A phenylalanine on a beta strand marked the site for this binder, with a tryptophan, a tyrosine and several aliphatic side chains on the surrounding strands. The target was an NGO1945-like C-terminal domain-containing protein from Chromatiaceae, possibly just one domain of it, and the binder was a helical miniprotein of 70 residues.

Target sequence: MIFSEAEAGPALADPNGDLLDGVPVVSPLAWNLSYRFPVHHISADFQPHAPDPEPTHLVVYRTRQERIAFLKINAVTQRLLVLLREQSHRSGRDLLNSIALELQHPRPAQLIEAGRSLLDDLRERQILLGTRRQ

Starting binder: MTKKEIRDVIIEALQNPTDESIEKLDKVYEEHIMKQAKVLREEFGGYSMKDLLKSPEFRKLLSVIVILLQ

Structure prediction before any mutation:
Amino acid sequence: MIFSEAEAGPALADPNGDLLDGVPVVSPLAWNLSYRFPVHHISADFQPHAPDPEPTHLVVYRTRQERIAFLKINAVTQRLLVLLREQSHRSGRDLLNSIALELQHPRPAQLIEAGRSLLDDLRERQILLGTRRQ
Amino acid sequence: MTKKEIRDVIIEALQNPTDESIEKLDKVYEEHIMKQAKVLREEFGGYSMKDLLKSPEFRKLLSVIVILLQ
């Protein structure tokens, strides 16, 4: 897995920007996938009385070492990544406040602070590239 | 195997699923993809490649892998 790609295009993001105060940039080499249990697509035997499984959320991405990696994420992280792509002009703080409102979270400041750690982890993995350059 | 070889095996099976192309994909998936990702084993383990290729979700995963190997 050592192909040299022409990925050295213009810098998409400031890798050192504050992900809460700036506008986070999702890597074009990261993809969000969500699955429910795949039995309905593989088996001809459908059992309508079985409970629907919890969805699985997955990020498929290319690492700093140019390897393909897979990260299972929870529903909140999935929602954050969806919002980062759909509302790509909003700061990380604004998006996390929206999620806190959606969840009716009793302590939104705790969600924001946990969100900082999450955003930093996603940057370390190269799922986020940094903040939008002005 | 090189990135190109892995990518070509996936593309062939997606576009032309024959017994031969599916067998090659099954080997490549097992050796180069599933061993590196516990979550794929948990989510898609226990299914034959022929059955997995019927799943739109699995086909999407393979397409993403092809993109990321370019």
């Amino acid at each position: 897995m050592i192909f040299s790609e022409a990925e050295a295009g213009p810098a998409l993001a400031d890798p050192n920007g504050d992900l809460l105060d700036g506008v986070p940039v999702v890597s074009p080499l990261a993809w969000n996938l969500s699955y429910r249990f795949p039995v309905h697509h593989i088996s001809a035997d459908f059992q309508p009385h079985a409970p629907d499984p919890e969805p699985t959320h997955l990020v498929v991405y290319r690492t700093r070492q140019e390897r393909i990696a897979f990260l299972k994420i929870n529903a909140v992280t999935q929602r954050l990544l969806v919002l980062l792509r759909e509302q790509s002009h909003r700061s990380g703080r604004d998006l996390l406040n929206s999620i806190a409102l959606e969840l009716q979270h009793p302590r939104p400041a705790q969600l924001i602070e946990a969100g900082r750690s999450l955003l930093d982890d996603l940057r370390e993995r190269q799922i986020l590239l940094g903040t939008r350059r002005q | 195997m090189t990135k190109k070889e892995i990518r070509d095996v996936i593309i062939e099976a997606l576009q032309n699923p024959t017994d031969e192309s599916i067998e090659k994909l099954d080997k490549v998936y097992e050796e180069h993809i599933m061993k590196q990702a516990k979550v794929l084993r948990e989510e898609f383990g226990g299914y034959s490649m022929k059955d997995l290729l019927k799943s739109p979700e699995f086909r999407k995963l393979l397409s993403v892998i092809v993109i990321l190997l370019q």

All structures and outcomes here were computed, and none was checked by experiment. A script made each edit on the baseline, meaning the best design up to that point.

## Glutamate 57 to serine

The first design changed the binder's glutamate 57 to serine, in helix 5, where the glutamate lay against the target's Tyr35. The edit was predicted to be neutral, and the baseline stayed as it was. Serine still touched Tyr35, suggesting that this contact needed neither a long side chain nor a charge.

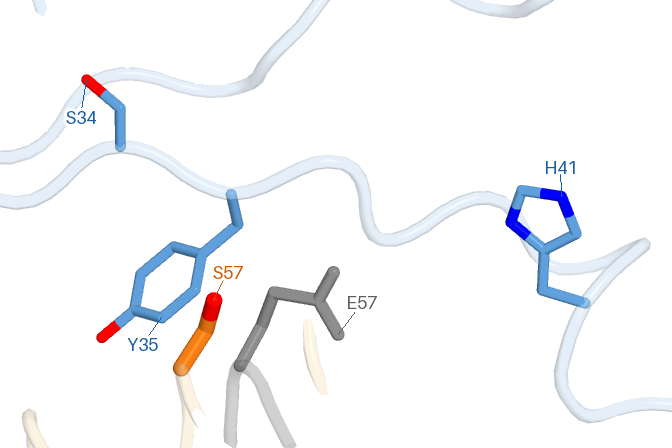
Glutamate 57 to serine near Ser34, Tyr35 and His41, with the old side chain gray, the new one orange and target residues blue. Here and below, any dashes link polar atoms that lie close in one sampled model; the text counts only contacts that most of the models share.

## Lysine 3 to glutamate

In helix 1 of the binder, Lys3 only grazed the target's Glu66. Changing lysine 3 to glutamate was predicted to be beneficial, and this design became the baseline. Glu3 formed a salt bridge with the target's Arg62. Reversing the charge probably helped by giving that arginine a partner, where the lysine had brought a like charge.

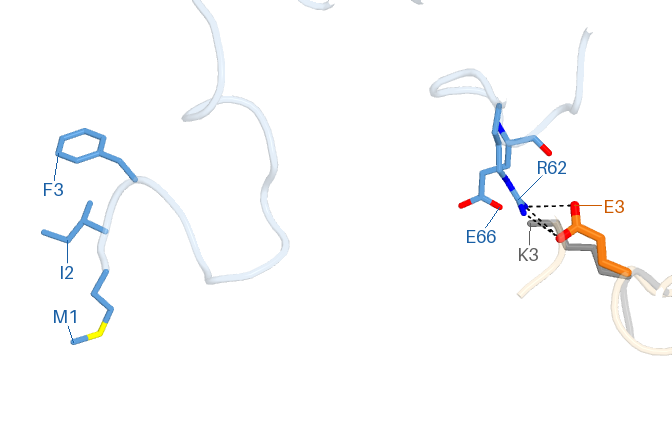
Lysine 3 to glutamate, with the target's Met1, Ile2, Phe3, Arg62 and Glu66.

## Leucine 40 to glutamate

Next came leucine 40 to glutamate, at a helix 3 position that rested on the target's Phe70. The design was predicted to bind much more weakly. Glu40 made no lasting contact with the target, and the binder's Tyr47 shifted from the target's Ile42 to its Pro38 and His41. A carboxylate was probably a poor substitute for a nonpolar side chain against the aromatic ring.

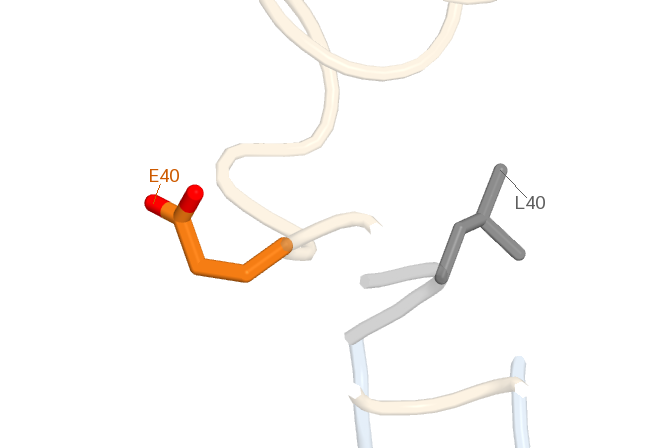
Leucine 40 to glutamate, with the old binder laid onto the new pose and no target residue close enough to draw.

## Valine 39 to alanine

The binder's neighboring Val39 sat against the target's Leu58, Phe70 and Lys72. Trimming valine 39 to alanine was predicted to be deleterious. Alanine lost Phe70 and only brushed Leu58 and Lys72, so a lone methyl group appeared too small to fill the space.

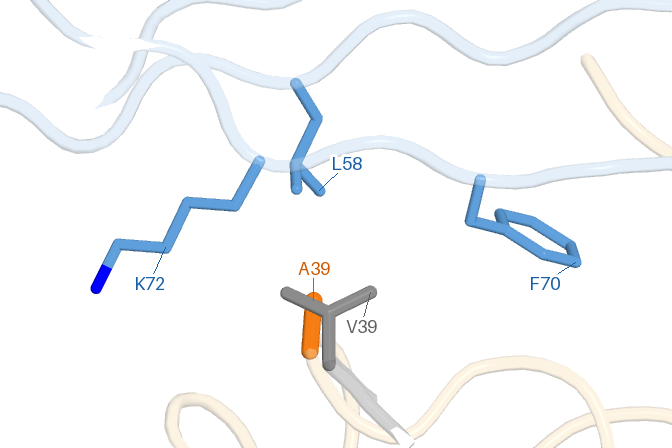
Valine 39 to alanine, with the target's Leu58, Phe70 and Lys72.

## Valine 64 to tryptophan

This design changed valine 64 to tryptophan in helix 5, where the valine nestled against the target's Trp31 and Val60. Predicted binding was far weaker. The tryptophan kept those partners and also reached the target's Asn32 and Leu33, while new contacts appeared elsewhere, including the binder's Leu52 against the target's Phe37. The added contacts did not explain the loss, though the bulky ring may have disturbed a close fit between helix and strands.

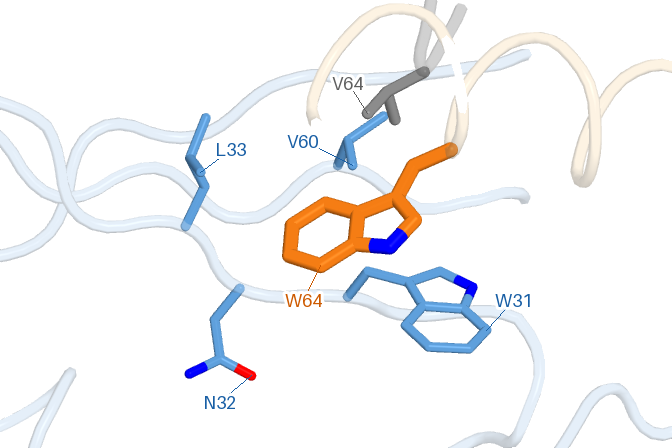
Valine 64 to tryptophan, with the target's Trp31, Asn32, Leu33 and Val60.

## Phenylalanine 44 to methionine

In the baseline, Phe44 of helix 3 met the target's Tyr35 and Phe37. With phenylalanine 44 changed to methionine, the binder was predicted to bind more weakly. Methionine touched the same residues, but the binder's Val39 lost the target's Leu58 to the binder's Leu40, and its Leu61 left the target's Phe70. A rigid ring may have suited these aromatic neighbors better than a flexible chain.

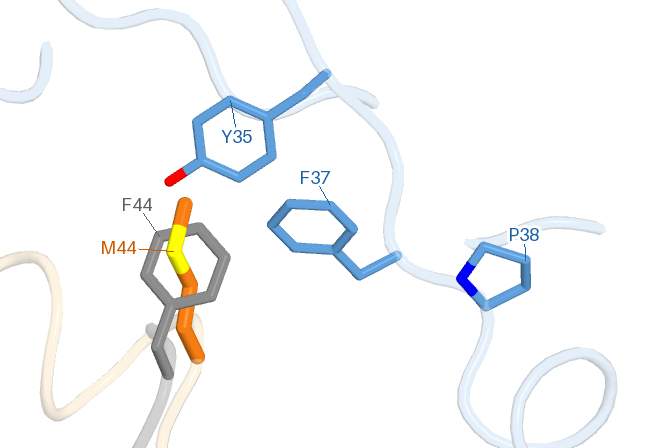
Phenylalanine 44 to methionine, with the target's Tyr35, Phe37 and Pro38.

## Glutamate 43 to proline

Also in helix 3, Glu43 made a hydrogen bond to the target's Thr56 and a salt bridge with its Lys72. The edit of glutamate 43 to proline was predicted to be deleterious. Proline made neither interaction and only skimmed the target's Phe37 and Thr56, although the binder's Glu42 took over the salt bridge. Proline also lacks the backbone NH that a helix uses for hydrogen bonding, so both lost contacts and local strain could have contributed.

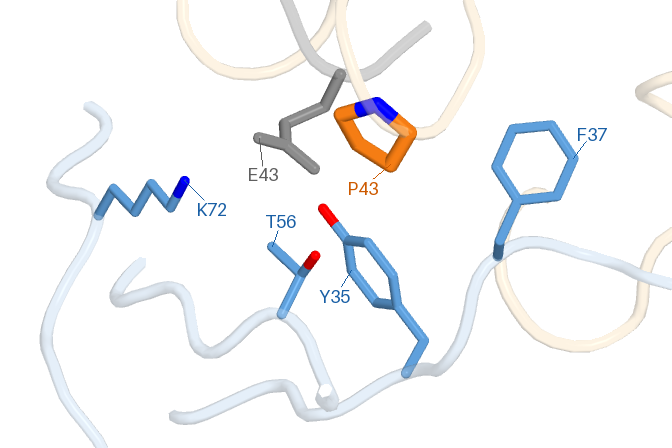
Glutamate 43 to proline, with the target's Tyr35, Phe37, Thr56 and Lys72.

## Leucine 40 to phenylalanine

Another edit to the binder residue resting on the target's Phe70 changed leucine 40 to phenylalanine. The prediction was strongly deleterious. Phe40 touched the target's Leu58 as well as Phe70, but the binder's Val39 came away from Phe70, and its Tyr47 from the target's Ile42. The larger ring seemed to crowd its neighbors, suggesting that nonpolar character alone was not enough here.

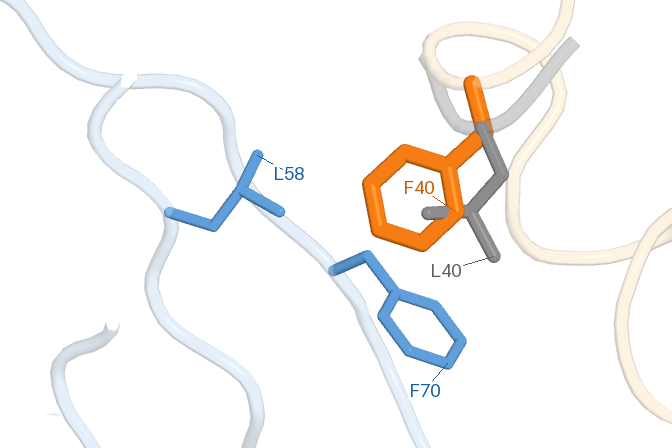
Leucine 40 to phenylalanine, with the target's Leu58 and Phe70.

## Valine 39 to leucine

Changing the binder's valine 39 to leucine added a carbon to the side chain that met the target's Leu58, Phe70 and Lys72. This design was predicted to bind more weakly. Leucine kept Leu58 and Phe70 but exchanged Lys72 for the target's Leu71. Since alanine had also fallen short, the position apparently favored valine's compact, branched shape.

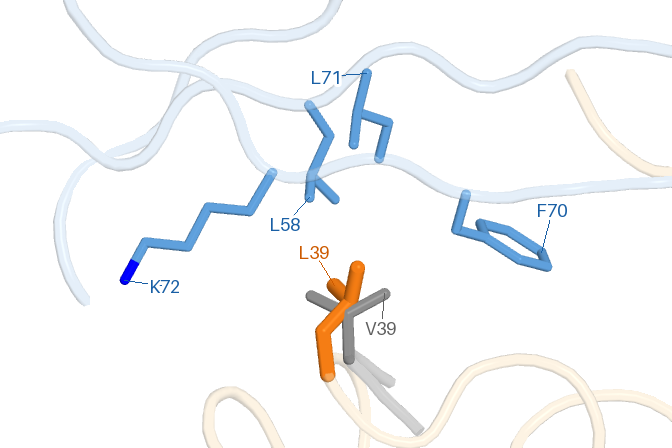
Valine 39 to leucine, with the target's Leu58, Phe70, Leu71 and Lys72.

## Leucine 40 to valine

The edit of leucine 40 to valine shortened the binder side chain lying on the target's Phe70. It was predicted to be deleterious, though less so than glutamate or phenylalanine. Val40 still touched Phe70, so the contacts offered no clear explanation. Valine may have covered the ring less well, and it is generally less comfortable in a helix than leucine.

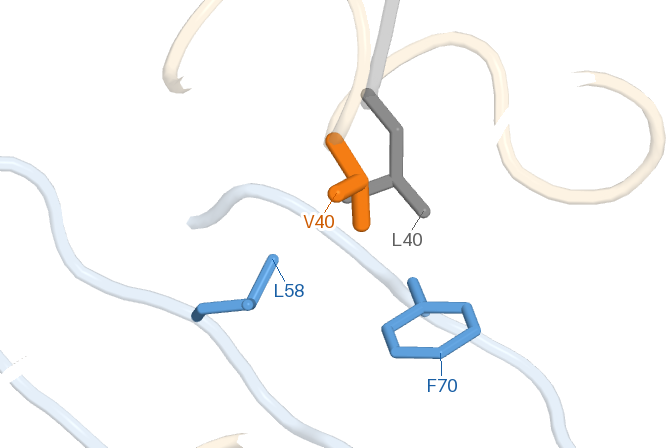
Leucine 40 to valine, with the target's Leu58 and Phe70.

## Alanine 37 to serine

In the loop before helix 3, the binder's Ala37 also touched the target's Phe70. With alanine 37 changed to serine, the design was predicted to bind more tightly, and it became the baseline, carrying Glu3 with it. Ser37 stayed against Phe70. Meanwhile, the binder's Glu43 gained a hydrogen bond to the target's Tyr35, and its Val39 lost the target's Leu58 and Lys72. Serine gained no new target partner, so the benefit may have come indirectly, through the way the loop positioned helix 3.

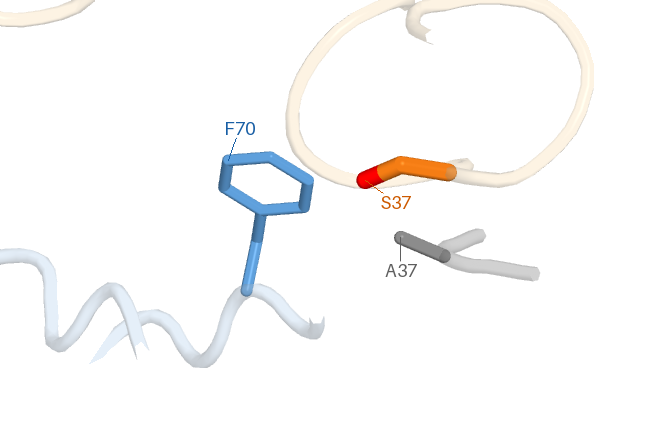
Alanine 37 to serine, with the target's Phe70.

## Valine 39 to serine

The binder's Val39 now rested only on the target's Phe70, and this design changed valine 39 to serine. Much weaker binding was predicted. Serine lost Phe70 and made just glancing contact with the target's Lys72, while the binder's Glu43 moved its hydrogen bond from the target's Tyr35 back to Thr56. As with alanine, the side chain was probably too short, and its polarity may have added to the cost.

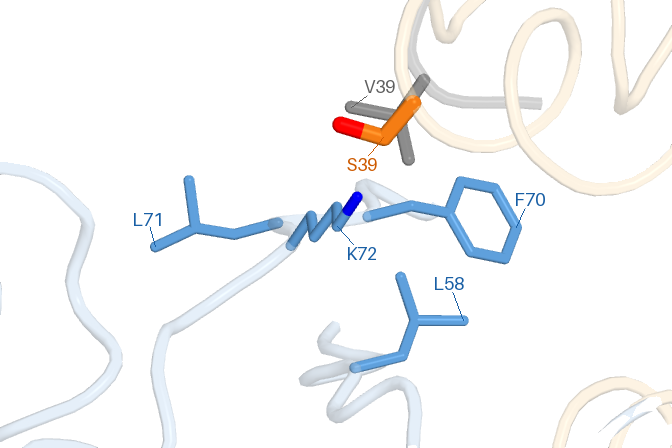
Valine 39 to serine, with the target's Leu58, Phe70, Leu71 and Lys72.

## Tyrosine 29 to isoleucine

The binder's Tyr29, in helix 2, had no consistent contact with the target. Swapping tyrosine 29 to isoleucine was predicted to be neutral, and the baseline was kept. Isoleucine also stayed clear of the target, which likely explained the indifference.

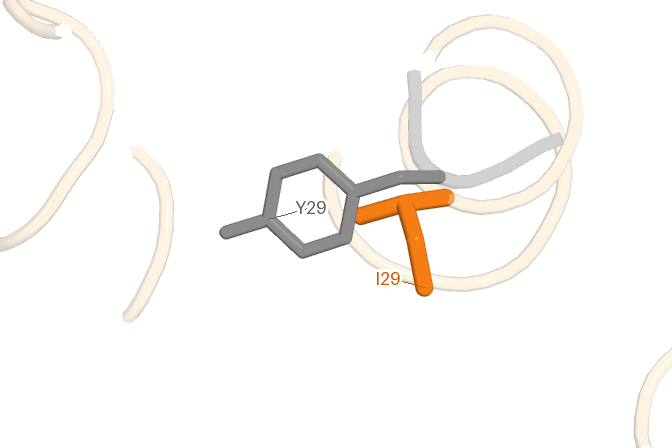
Tyrosine 29 to isoleucine, with no target residue close enough to draw.

## Glutamine 70 to tyrosine

At the binder's C terminus, glutamine 70 to tyrosine replaced a residue that made no persistent target contact. The edit was predicted to be deleterious. The tyrosine only brushed the target's Arg62, so its ring found little to lie against. That slight contact did not account for the decline.

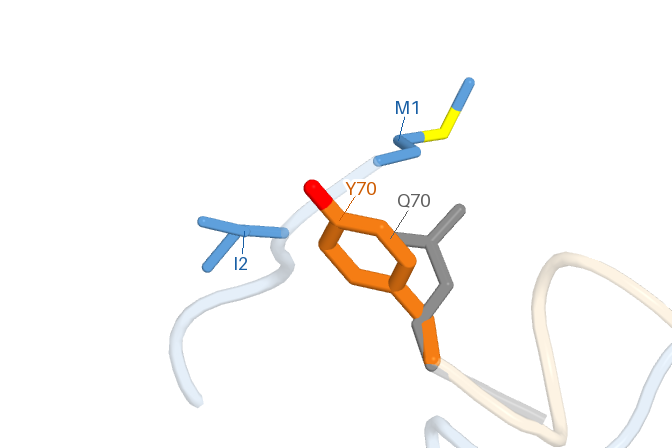
Glutamine 70 to tyrosine, with the target's Met1 and Ile2.

## Valine 64 to glutamate

Back in helix 5, valine 64 to glutamate put a charge where the valine had met the target's Trp31 and Val60. The binder was predicted to bind far more weakly. Glu64 kept Trp31 but lost Val60, and a carboxylate is costly to shield from water in nonpolar surroundings. Together with the tryptophan result, this suggested that the position needed to be both small and hydrophobic.

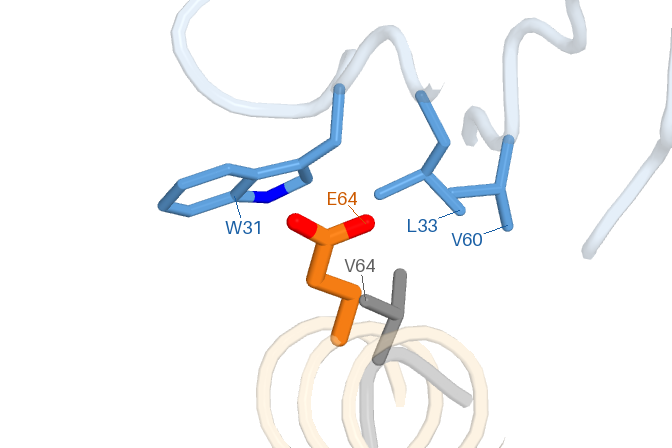
Valine 64 to glutamate, with the target's Trp31, Leu33 and Val60.

## Arginine 7 to lysine

The binder's Arg7, in helix 1, did not regularly touch the target. The edit of arginine 7 to lysine was predicted to make little difference and was not carried forward. Lysine preserved the positive charge and likewise found no target partner, so the interface probably stayed much the same.

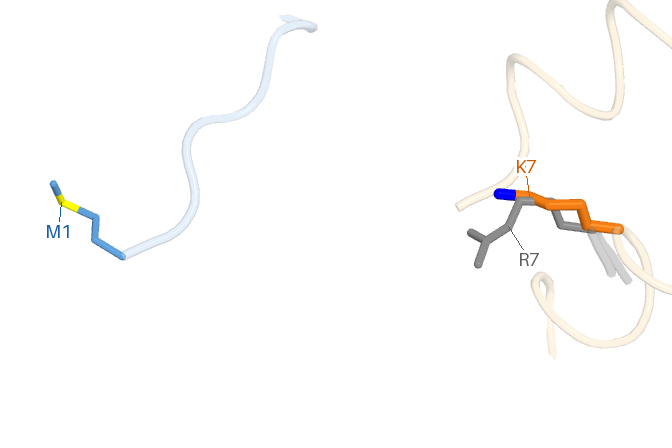
Arginine 7 to lysine, with the target's Met1.

## Leucine 69 to glutamate

Near the end of helix 5, the binder's Leu69 leaned on the target's Ile68. Changing leucine 69 to glutamate was predicted to be strongly deleterious. Glu69 still touched Ile68, but the salt bridge between the binder's Glu3 and the target's Arg62 disappeared. The new charge probably suited the isoleucine poorly and may also have repelled Glu3.

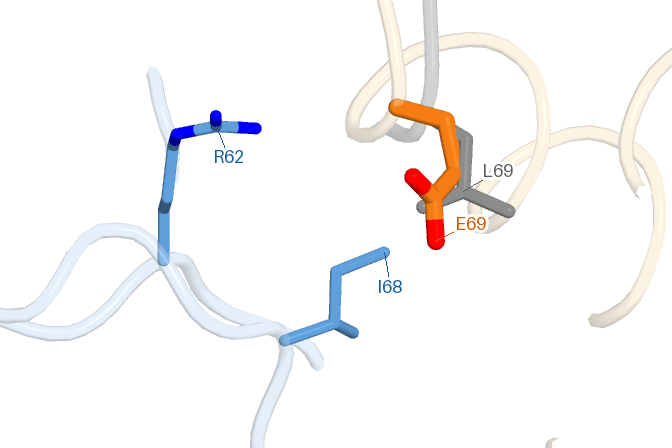
Leucine 69 to glutamate, with the target's Arg62 and Ile68.

## The best design

The best design carried two edits, lysine 3 to glutamate and alanine 37 to serine. It was predicted to bind far more tightly than the starting binder, and its interface was modelled with confidence.

Final binder: MTEKEIRDVIIEALQNPTDESIEKLDKVYEEHIMKQSKVLREEFGGYSMKDLLKSPEFRKLLSVIVILLQ

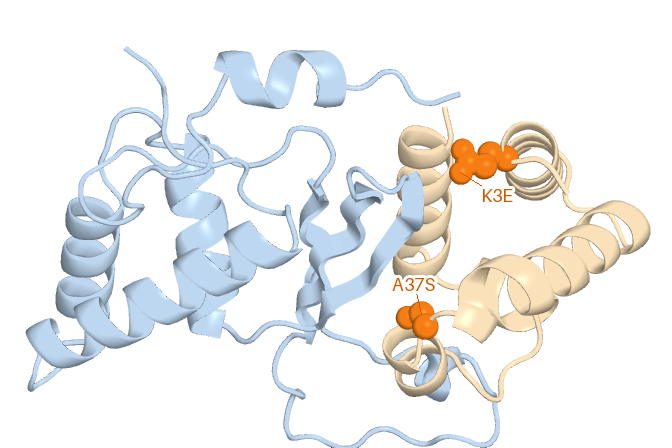
The whole final complex, with the target pale blue, the binder pale orange and the side chains that differ from the start as orange spheres.

## What the target favored

The predictions favored closely fitted nonpolar side chains on the target's strands. The target's Phe70 was ringed by the binder's Ile33, Ser37, Val39, Leu40, Leu61 and Ile65. Valine at binder position 39 and leucine at 40 outdid every smaller, larger or polar replacement tried, while serine was preferred to alanine at 37.

Along helix 5, the predictions favored a small hydrophobe at 64 against the target's Trp31 and Val60, and leucine at 69 against its Ile68. The binder's Leu68 lay among the target's Leu29, Trp31, Val60, Tyr61 and Ile68 and made a backbone hydrogen bond to Arg62, but it was never edited, so its importance was untested. Beside the target's Tyr35, phenylalanine at binder position 44 was preferred to methionine.

Acidic residues were favored where they had partners: the binder's Glu3 with the target's Arg62, and its Glu43 with the target's Lys72 and Tyr35. Binder positions 7, 29 and 57 tolerated the edits tried. The predictions argued against charge at 40, 64 or 69, bulky rings at 40 or 64, proline at 43 and tyrosine at the C terminus, even when a larger side chain touched more of the target.